A phenylalanine sits on a helix of the chemotaxis protein CheX from Synergistales, beside the open edge of a β-strand. This is the site addressed by a 64-residue minibinder. Every structure and binding outcome here comes from prediction rather than experiment.

Target sequence: MSEDKKALVMQAICDGFLSIAKDLGERDFSPQSDDQPIGQDKIAVILSMISEDESMRGRFLFEGDAAQIKDLAEGMNGETLSDRAEVFFSVGEFANMVCGKAVTVVNNAYKGTNFRLTPPAIFSGTNMEITTPSVQSTELKYSGPVGLVRIDVGFEGV

Starting binder: MWYFYTINSTKDPETGETTYRVIERRFDPDAGELLDILSSVTVTEDELRELLAKFIRRADEDLQ

This is the structural model for those sequences.
């Protein structure tokens, strides 16, 4: 397993999250240094990044307070959203953009890897516990304008 | 084709145990349409963990 490819994906996701949230979503997020958890009313999106030969399987989890996810989606759309499906679609597109940019960086730097993305899976609910089945994951926590979000990225396999 | 999941918990007033109702739907991102319910199940917390792992593994088979 190439640790250099994992590190590049992680760096590209972190940089891409902040830049896409700012540029497309018009929202500033800053690293959260304390242990405050995301609230009970949450929205999450999961997608996987899988190399062409399937030897590397990465998972991206983006989860946040439902209000903060809605706020980001409204920034992306430039208007208030009343339809829940529009919020879910927007957060799925956000995940696609963050991860799409990241895998493009890696695929350009490491020819033959050719990561591809699975379709997003969007989760909404209260008191839900969402984990990714990965052995090695890194969690990054952020404060947004109206709530908290987190990104959890991990890889499985050898 | 995307998957949307709604997960809502209910606490049994007699046993104190929490169960989760999981509703699975597909979403057509090209049409912007939420499609019919694929499944609706009620599970325990341990079963929820296994069910979510199953959903993620299935999604891996649907590469974009």
């Amino acid at each position: 397993m190439s640790e250099d490819k994992k590190a590049l994906v992680m760096q590209a996701i972190c940089d891409g999250f902040l830049s896409i949230a700012k540029d497309l979503g018009e929202r500033d997020f800053s690293p959260q240094s304390d242990d405050q958890p995301i609230g009970q009313d949450k929205i999450a999106v999961i997608l996987s990044m899988i190399s062409e030969d399937e030897s590397m399987r990465g998972r991206f989890l983006f989860e946040g307070d439902a209000a903060q996810i809605k706020d980001l989606a409204e920034g992306m759309n430039g208007e208030t959203l009343s339809d829940r499906a529009e919020v879910f679609f927007s957060v799925g597109e956000f995940a696609n953009m963050v991860c799409g940019k990241a895998v493009t960086v890696v695929n350009n730097a490491y020819k033959g890897t050719n990561f591809r993305l699975t379709p997003p899976a969007i989760f909404s609910g209260t008191n839900m516990e969402i984990t990714t089945p990965s052995v090695q994951s890194t969690e990054l926590k952020y404060s947004g304008p109206v709530g908290l979000v987190r990104i959890d990225v991990g890889f499985e396999g050898v | 084709m995307w998957y949307f999941y709604t997960i809502n918990s209910t606490k049994d007033p007699e046993t104190g145990e929490t169960t989760y109702r999981v509703i699975e739907r597909r979403f057509d991102p090209d049409a912007g349409e939420l499609l019919d319910i694929l499944s609706s199940v009620t599970v325990t917390e341990d079963e929820l963990r296994e069910l979510l792992a199953k959903f993620i593994r299935r999604a891996d088979e649907d590469l974009q």

The binder's first strand pairs with the target's edge through backbone hydrogen bonds from Tyr3, Tyr5 and Ile7 to CheX Ile122, Ser124 and Thr126. Binder Trp2, Phe27 and Pro29 surround that helical phenylalanine, CheX Phe89. The binder's helix lies against the target's sheet, and its tail reaches the loop around CheX Pro119. Each mutant is built from the current lead, initially this design, and compared with it.

The W2L/F27Q mutant is predicted to bind the target far worse. It yields no reliable bound structure. Both substitutions remove aromatic rings from CheX Phe89, and binder Trp2 also covers target Gly92, Glu93, Pro120 and Ile122, so lost nonpolar packing is a likely cause.

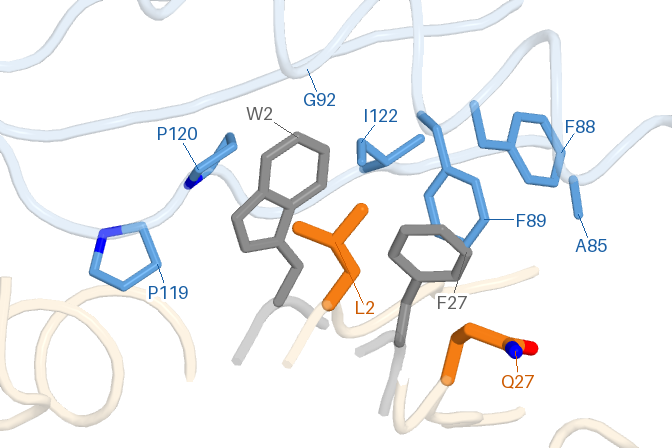
W2L/F27Q near CheX Phe89 and Pro120, with old side chains gray, new ones orange and target residues blue. Here and below, any dashes link polar atoms that lie close in one sampled model; the text follows the consensus of the predictions, so the two can differ.

N8D/A59Q raises predicted affinity and becomes the current lead. On the binder's helix, Ala59 only grazes CheX Thr118, whereas Gln59 hydrogen-bonds to the backbone of target Ile46 and Pro119 and rests on Ala121. Binder Asp8 makes no lasting contact, so the glutamine's reach is the likelier explanation, although the substitutions are not separated.

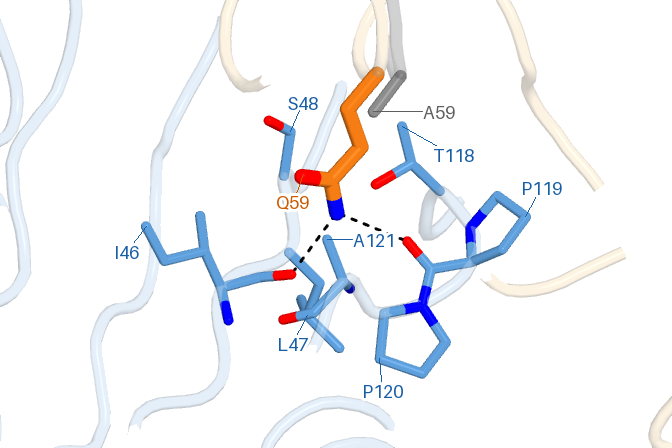
A59Q with CheX Ile46, Pro119 and Ala121.

For W2N/D62L, the computed change in binding is a large decrease. Of the tryptophan's contacts, binder Asn2 keeps only CheX Pro120, while Leu62 meets target Pro119 just as the aspartate does. A small polar side chain seems unable to cover this broad patch.

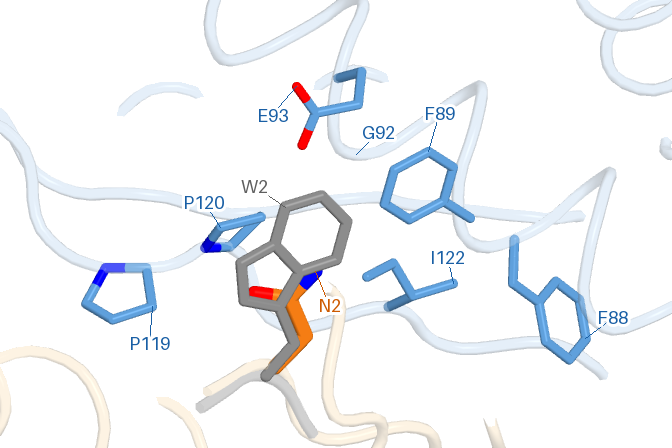
W2N with CheX Phe89, Gly92 and Pro120.

Grafting Y5R/L63I onto the current lead loosens its predicted grip. Binder Arg5 retains the strand pairing and the contact with CheX Phe123, and Ile63 adds target Arg116 and Thr118 to Ile50. The contacts do not explain the decline, though a flexible, charged chain may suit Phe123 less than a ring does.

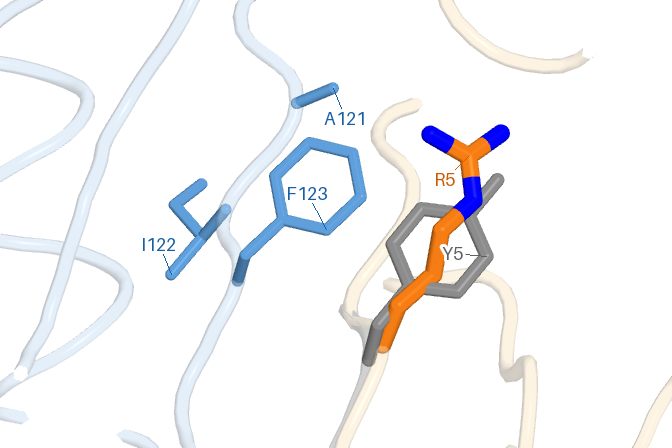
Y5R beside CheX Phe123.

The F4P/Y5D/I56R/L63P mutant is expected to bind far worse, and the model cannot place it with confidence. Proline tends to disrupt a strand, binder Asp5 would put a charge beside CheX Phe123, and binder Arg56 would face target Ile46 and Arg59. Any of these could contribute.

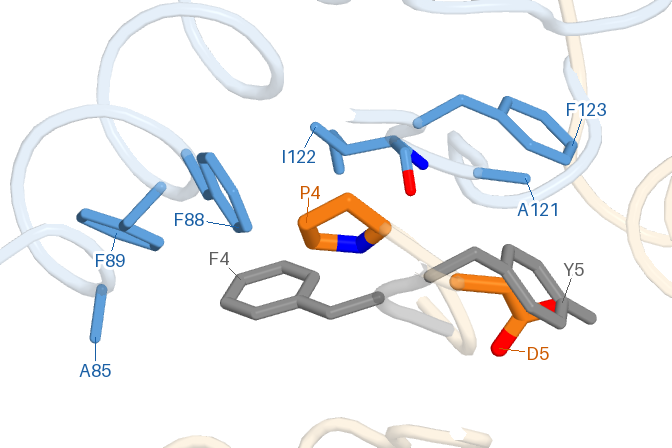
F4P/Y5D, laid onto the earlier design's pose, near CheX Phe88 and Phe123.

Y20W/G32V increases modelled affinity and is carried forward. Binder Gly32 has no side chain to offer, but Val32, on the third strand, settles against CheX Ala85, Glu86 and Phe89. Binder Phe27 also gains target Ala85 and Phe88. Since Trp20, like the tyrosine, only brushes CheX Thr126 and Asn127, fuller coverage of the helix plausibly accounts for the gain.

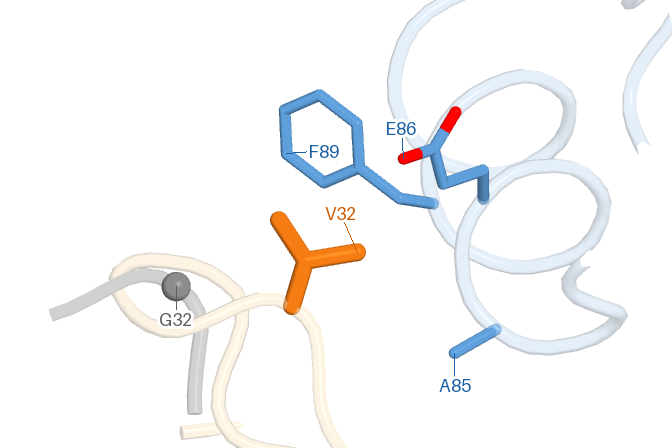
G32V with CheX Ala85, Glu86 and Phe89.

The predicted change for Y3N/T19I is essentially none, and the current lead stays. Binder position 3 holds CheX Ile122 through its backbone, which asparagine does equally well, and position 19 stays off the target.

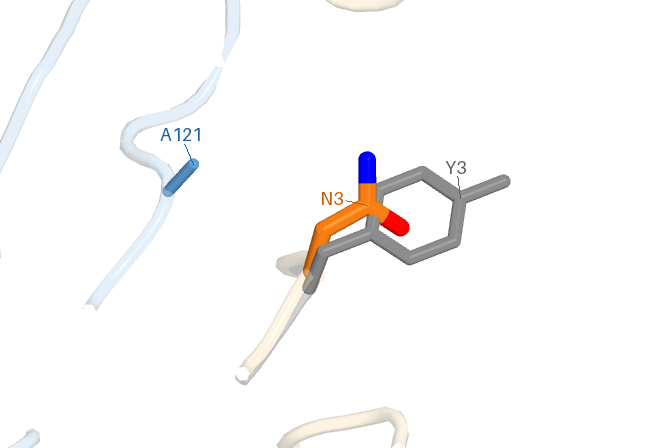
Y3N beside CheX Ala121.

Adding F4L/Y5I weakens the computed grip. Binder Leu4 keeps CheX Phe88 and Ile122 but loses Ser124, while Ile5 preserves the tyrosine's contacts. Farther off, binder Asp60 loses its salt bridge to target Arg57. Neither substitution can be singled out.

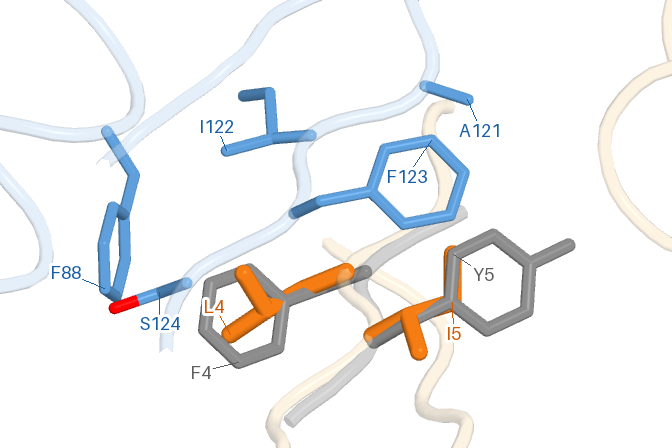
F4L/Y5I with CheX Phe88, Ile122 and Phe123.

The F4L/Q59K mutant is predicted to bind worse. Binder Lys59 keeps the hydrogen bond to the CheX Pro119 backbone and touches Ala121. Leu4 again loses target Ser124, and the binder's Asp60 again parts from target Arg57. The shared leucine falls under suspicion, although lysine near the target's arginines may also carry a cost.

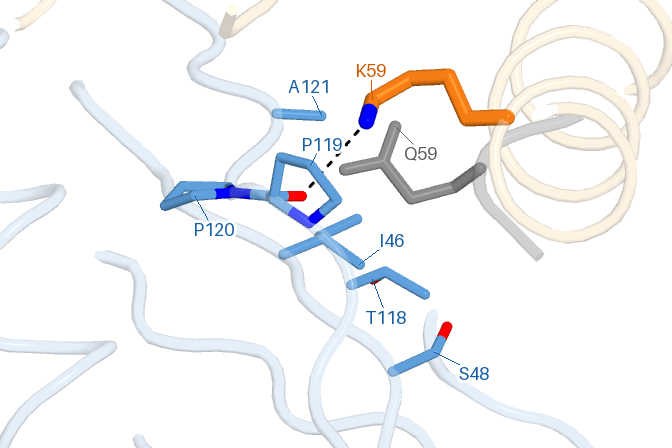
Q59K with CheX Pro119 and Ala121.

P29A/Q59A/D62E/L63A sharply lowers predicted affinity. Binder Ala29 still touches CheX Phe89, but Ala59 gives up the hydrogen bond to target Pro119, Glu62 leaves that proline, and Ala63 loses target Ile50 and Arg116. The combined thinning of contacts around the helix end and tail is the likely problem.

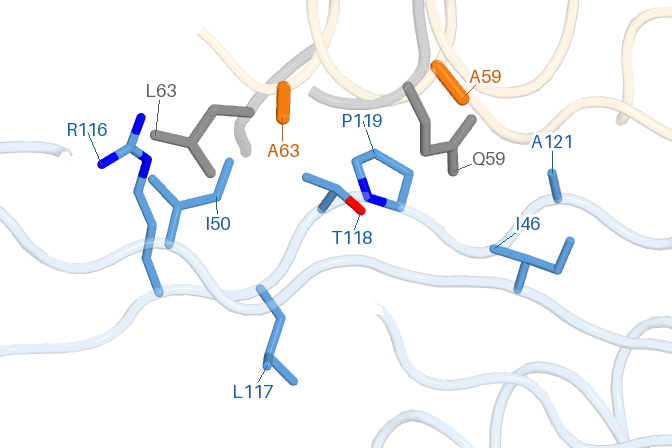
Q59A/L63A with CheX Ile50, Arg116 and Pro119.

For F4M/Y5F/D8Y/D60S, computed binding decreases. Binder Met4 and Phe5 keep their predecessors' contacts, and Tyr8 remains peripheral. The clearest change is on the binder's helix, where Asp60 hydrogen-bonds to CheX Ser48 and forms salt bridges with Arg57 and Arg59. Serine manages only a hydrogen bond to target Arg57, suggesting that the charge matters.

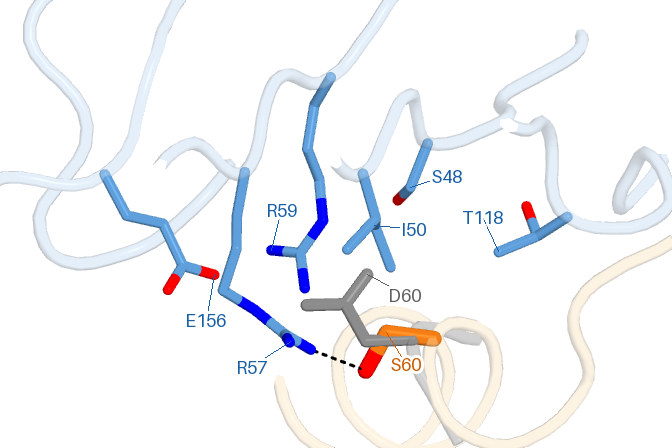
D60S with CheX Ser48, Arg57 and Arg59.

Grafting on Y3I/D60N greatly loosens the predicted grip. Binder Ile3 keeps the strand pairing. Asn60 is nearly the shape of aspartate and hydrogen-bonds to CheX Ser48 and Glu156, but it cannot form the salt bridges. Those appear to outweigh any repulsion from Glu156, though Ile3 may share the blame.

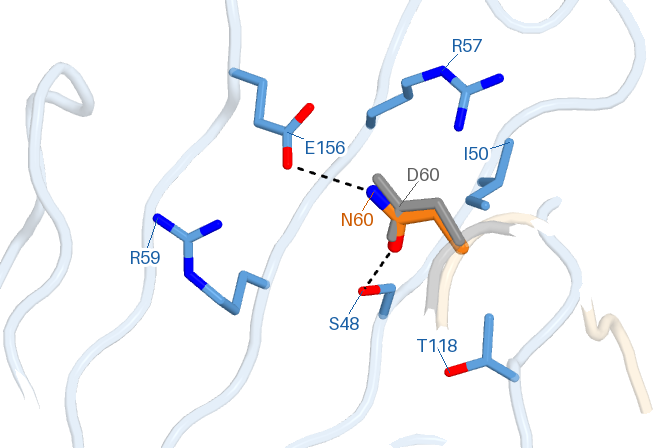
D60N with CheX Arg57, Arg59 and Glu156.

The W2F/F4M mutant is expected to bind far worse. Binder Phe2 reaches the same target residues as the tryptophan, but with a smaller ring. Met4 retains only CheX Phe88, which binder Phe27 no longer touches. Together the substitutions seem to leave this hydrophobic patch underfilled.

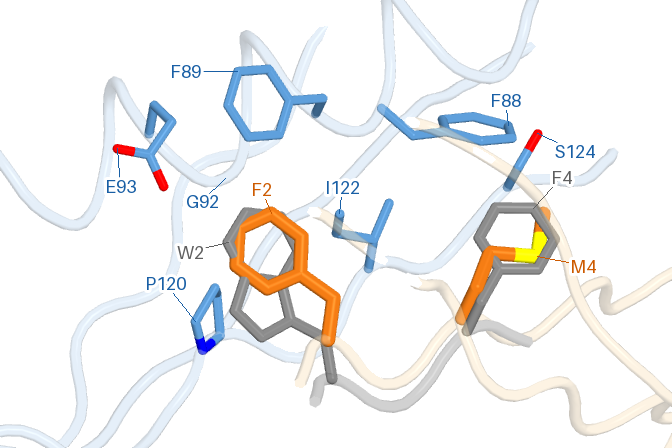
W2F/F4M with CheX Phe88, Phe89 and Ile122.

F27L/V32I/Q59L/L63P leaves modelled affinity about unchanged and is not kept. Binder Leu27 and Ile32 maintain nonpolar cover on CheX Phe89. Leu59 trades its hydrogen bond for packing against target Ile46 and Ala121, and Pro63 leaves the interface. Binder Asp60 also loses target Arg57, so neither that particular bridge nor the contacts of Leu63 look indispensable.

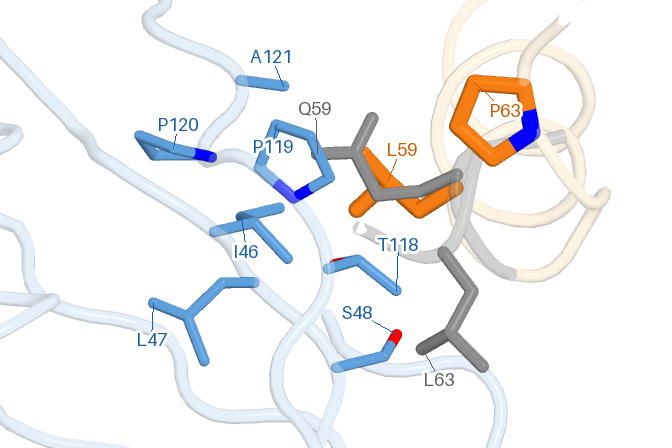
Q59L/L63P with CheX Ile46, Pro119 and Ala121.

The predicted effect of D60F/Q64I is a decrease in binding. Binder Phe60 lies against CheX Ser48, Ile50, Arg57 and Glu156, while the terminal Ile64 picks up target Glu54. Packing apparently fails to replace the aspartate's hydrogen bond and charge pairing.

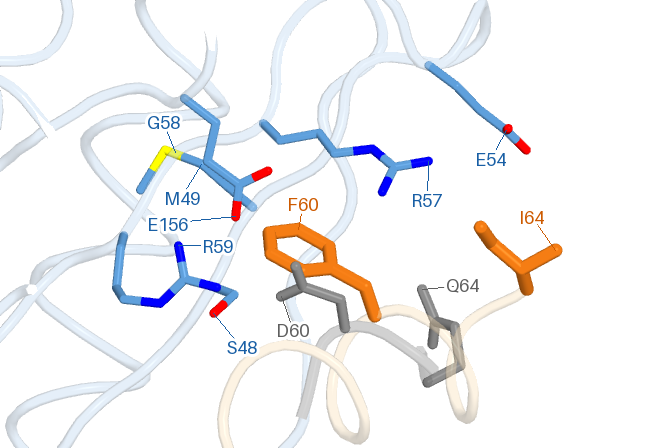
D60F/Q64I with CheX Ser48, Glu54, Arg57 and Arg59.

Introducing Y3L/I7H/V32L/L63Y greatly weakens the computed grip. Binder His7 loses the backbone bond to CheX Thr126 and the packing on Phe123, and Leu32 keeps only target Phe89. Leu3 pairs as before, and Tyr63 shifts toward target Leu117 and Pro119. Positions 7 and 32 may fit β-branched side chains better, but the effects are entangled.

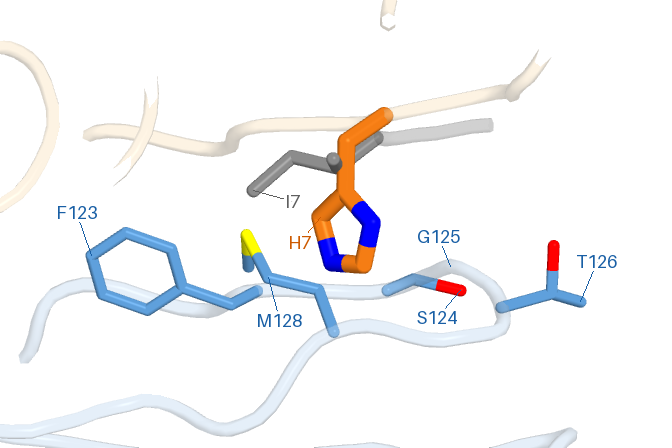
I7H with CheX Phe123, Thr126 and Met128.

The F4V/F27L mutant is expected to bind about equally, so the current lead stands. Binder Val4 holds CheX Phe88 and Ile122, and Leu27 keeps the phenylalanine's partners. Like leucine, valine loses target Ser124, so that contact alone cannot explain the F4L results. Valine's preference for strands may be the difference.

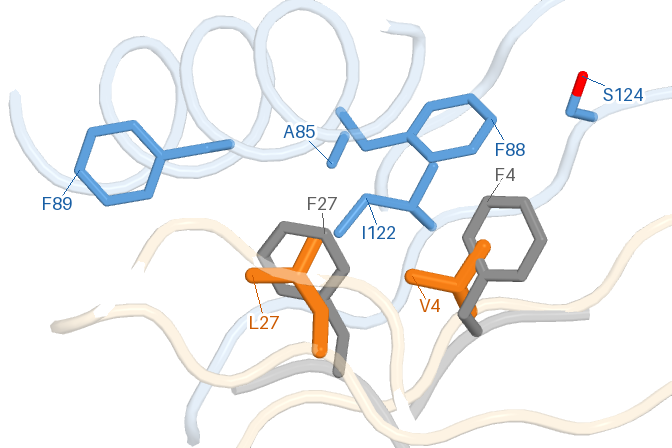
F4V/F27L with CheX Phe88, Phe89 and Ile122.

Y3N/F4V/K54Y/D62H raises predicted affinity and becomes the current lead. Binder Asn3 keeps the strand pairing, Val4 sits on CheX Phe88 and Ile122, His62 stays on target Pro119, and Tyr54 makes no lasting contact. Binder Trp20 gains a hydrogen bond to the target's Asn127 backbone, and Leu34 reaches CheX Arg84. Both also appear with F4V/F27L, however, so the contacts leave the gain unexplained.

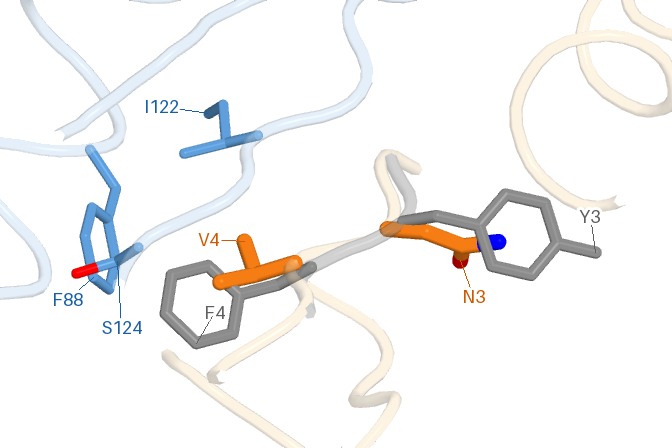
Y3N/F4V with CheX Phe88, Ile122 and Ser124.

For T42I/H62K, computed binding shows no appreciable change, and neither substitution is kept. Binder position 42 is away from the target, and Lys62 rests on CheX Pro119 as histidine does, suggesting little demand for a specific side chain there.

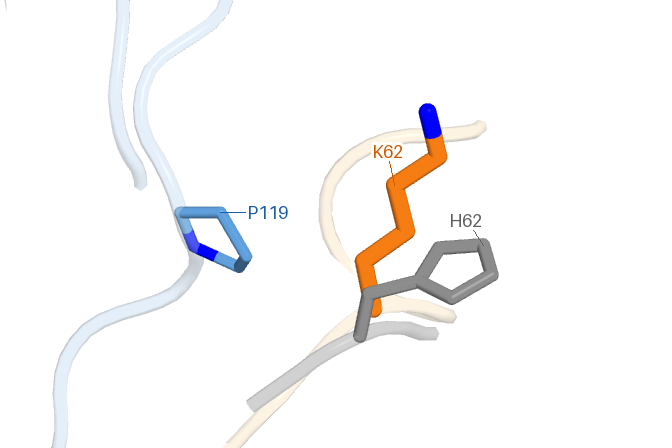
H62K beside CheX Pro119.

The best design overall carries Y3N/F4V/N8D/Y20W/G32V/K54Y/A59Q/D62H. It is predicted to bind far better than the starting binder, and its interface is modelled with confidence.

Final binder: MWNVYTIDSTKDPETGETTWRVIERRFDPDAVELLDILSSVTVTEDELRELLAYFIRRQDEHLQ

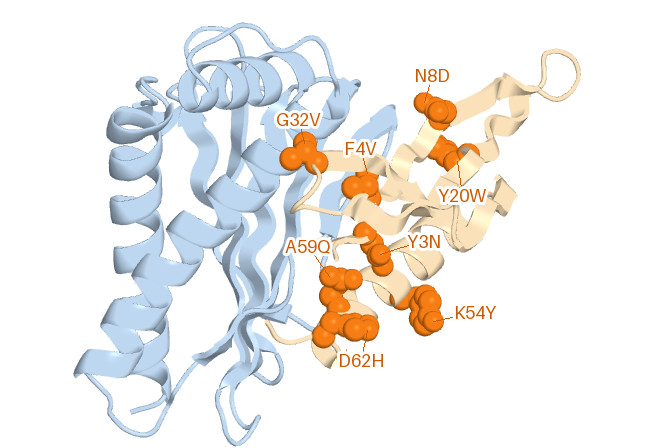
The final complex, with CheX pale blue, the binder pale orange and side chains that differ from the start as orange spheres.

The predictions favor a binder that pairs its first strand along CheX Ile122 to Thr126 and covers the helix around Phe89 with nonpolar side chains. On the binder, that means tryptophan at position 2, valine or phenylalanine at 4, phenylalanine or leucine at 27, and valine or isoleucine at 32. Tyr5 and Ile7 are worth keeping against target Phe123. On the binder's helix, the predictions favor aspartate at 60, facing CheX Ser48, Arg57 and Arg59, and glutamine or perhaps leucine at 59 to reach target Ala121. Binder position 3 accepts asparagine, and 62 tolerates several side chains.

The changes to avoid are shrinking binder Trp2, removing the charge of Asp60, placing proline, leucine or methionine at 4, and introducing charge at 5. Each occurs only in mutants with weaker predicted binding, though always alongside other substitutions, so the case is firmest for the repeated patterns at positions 2 and 60.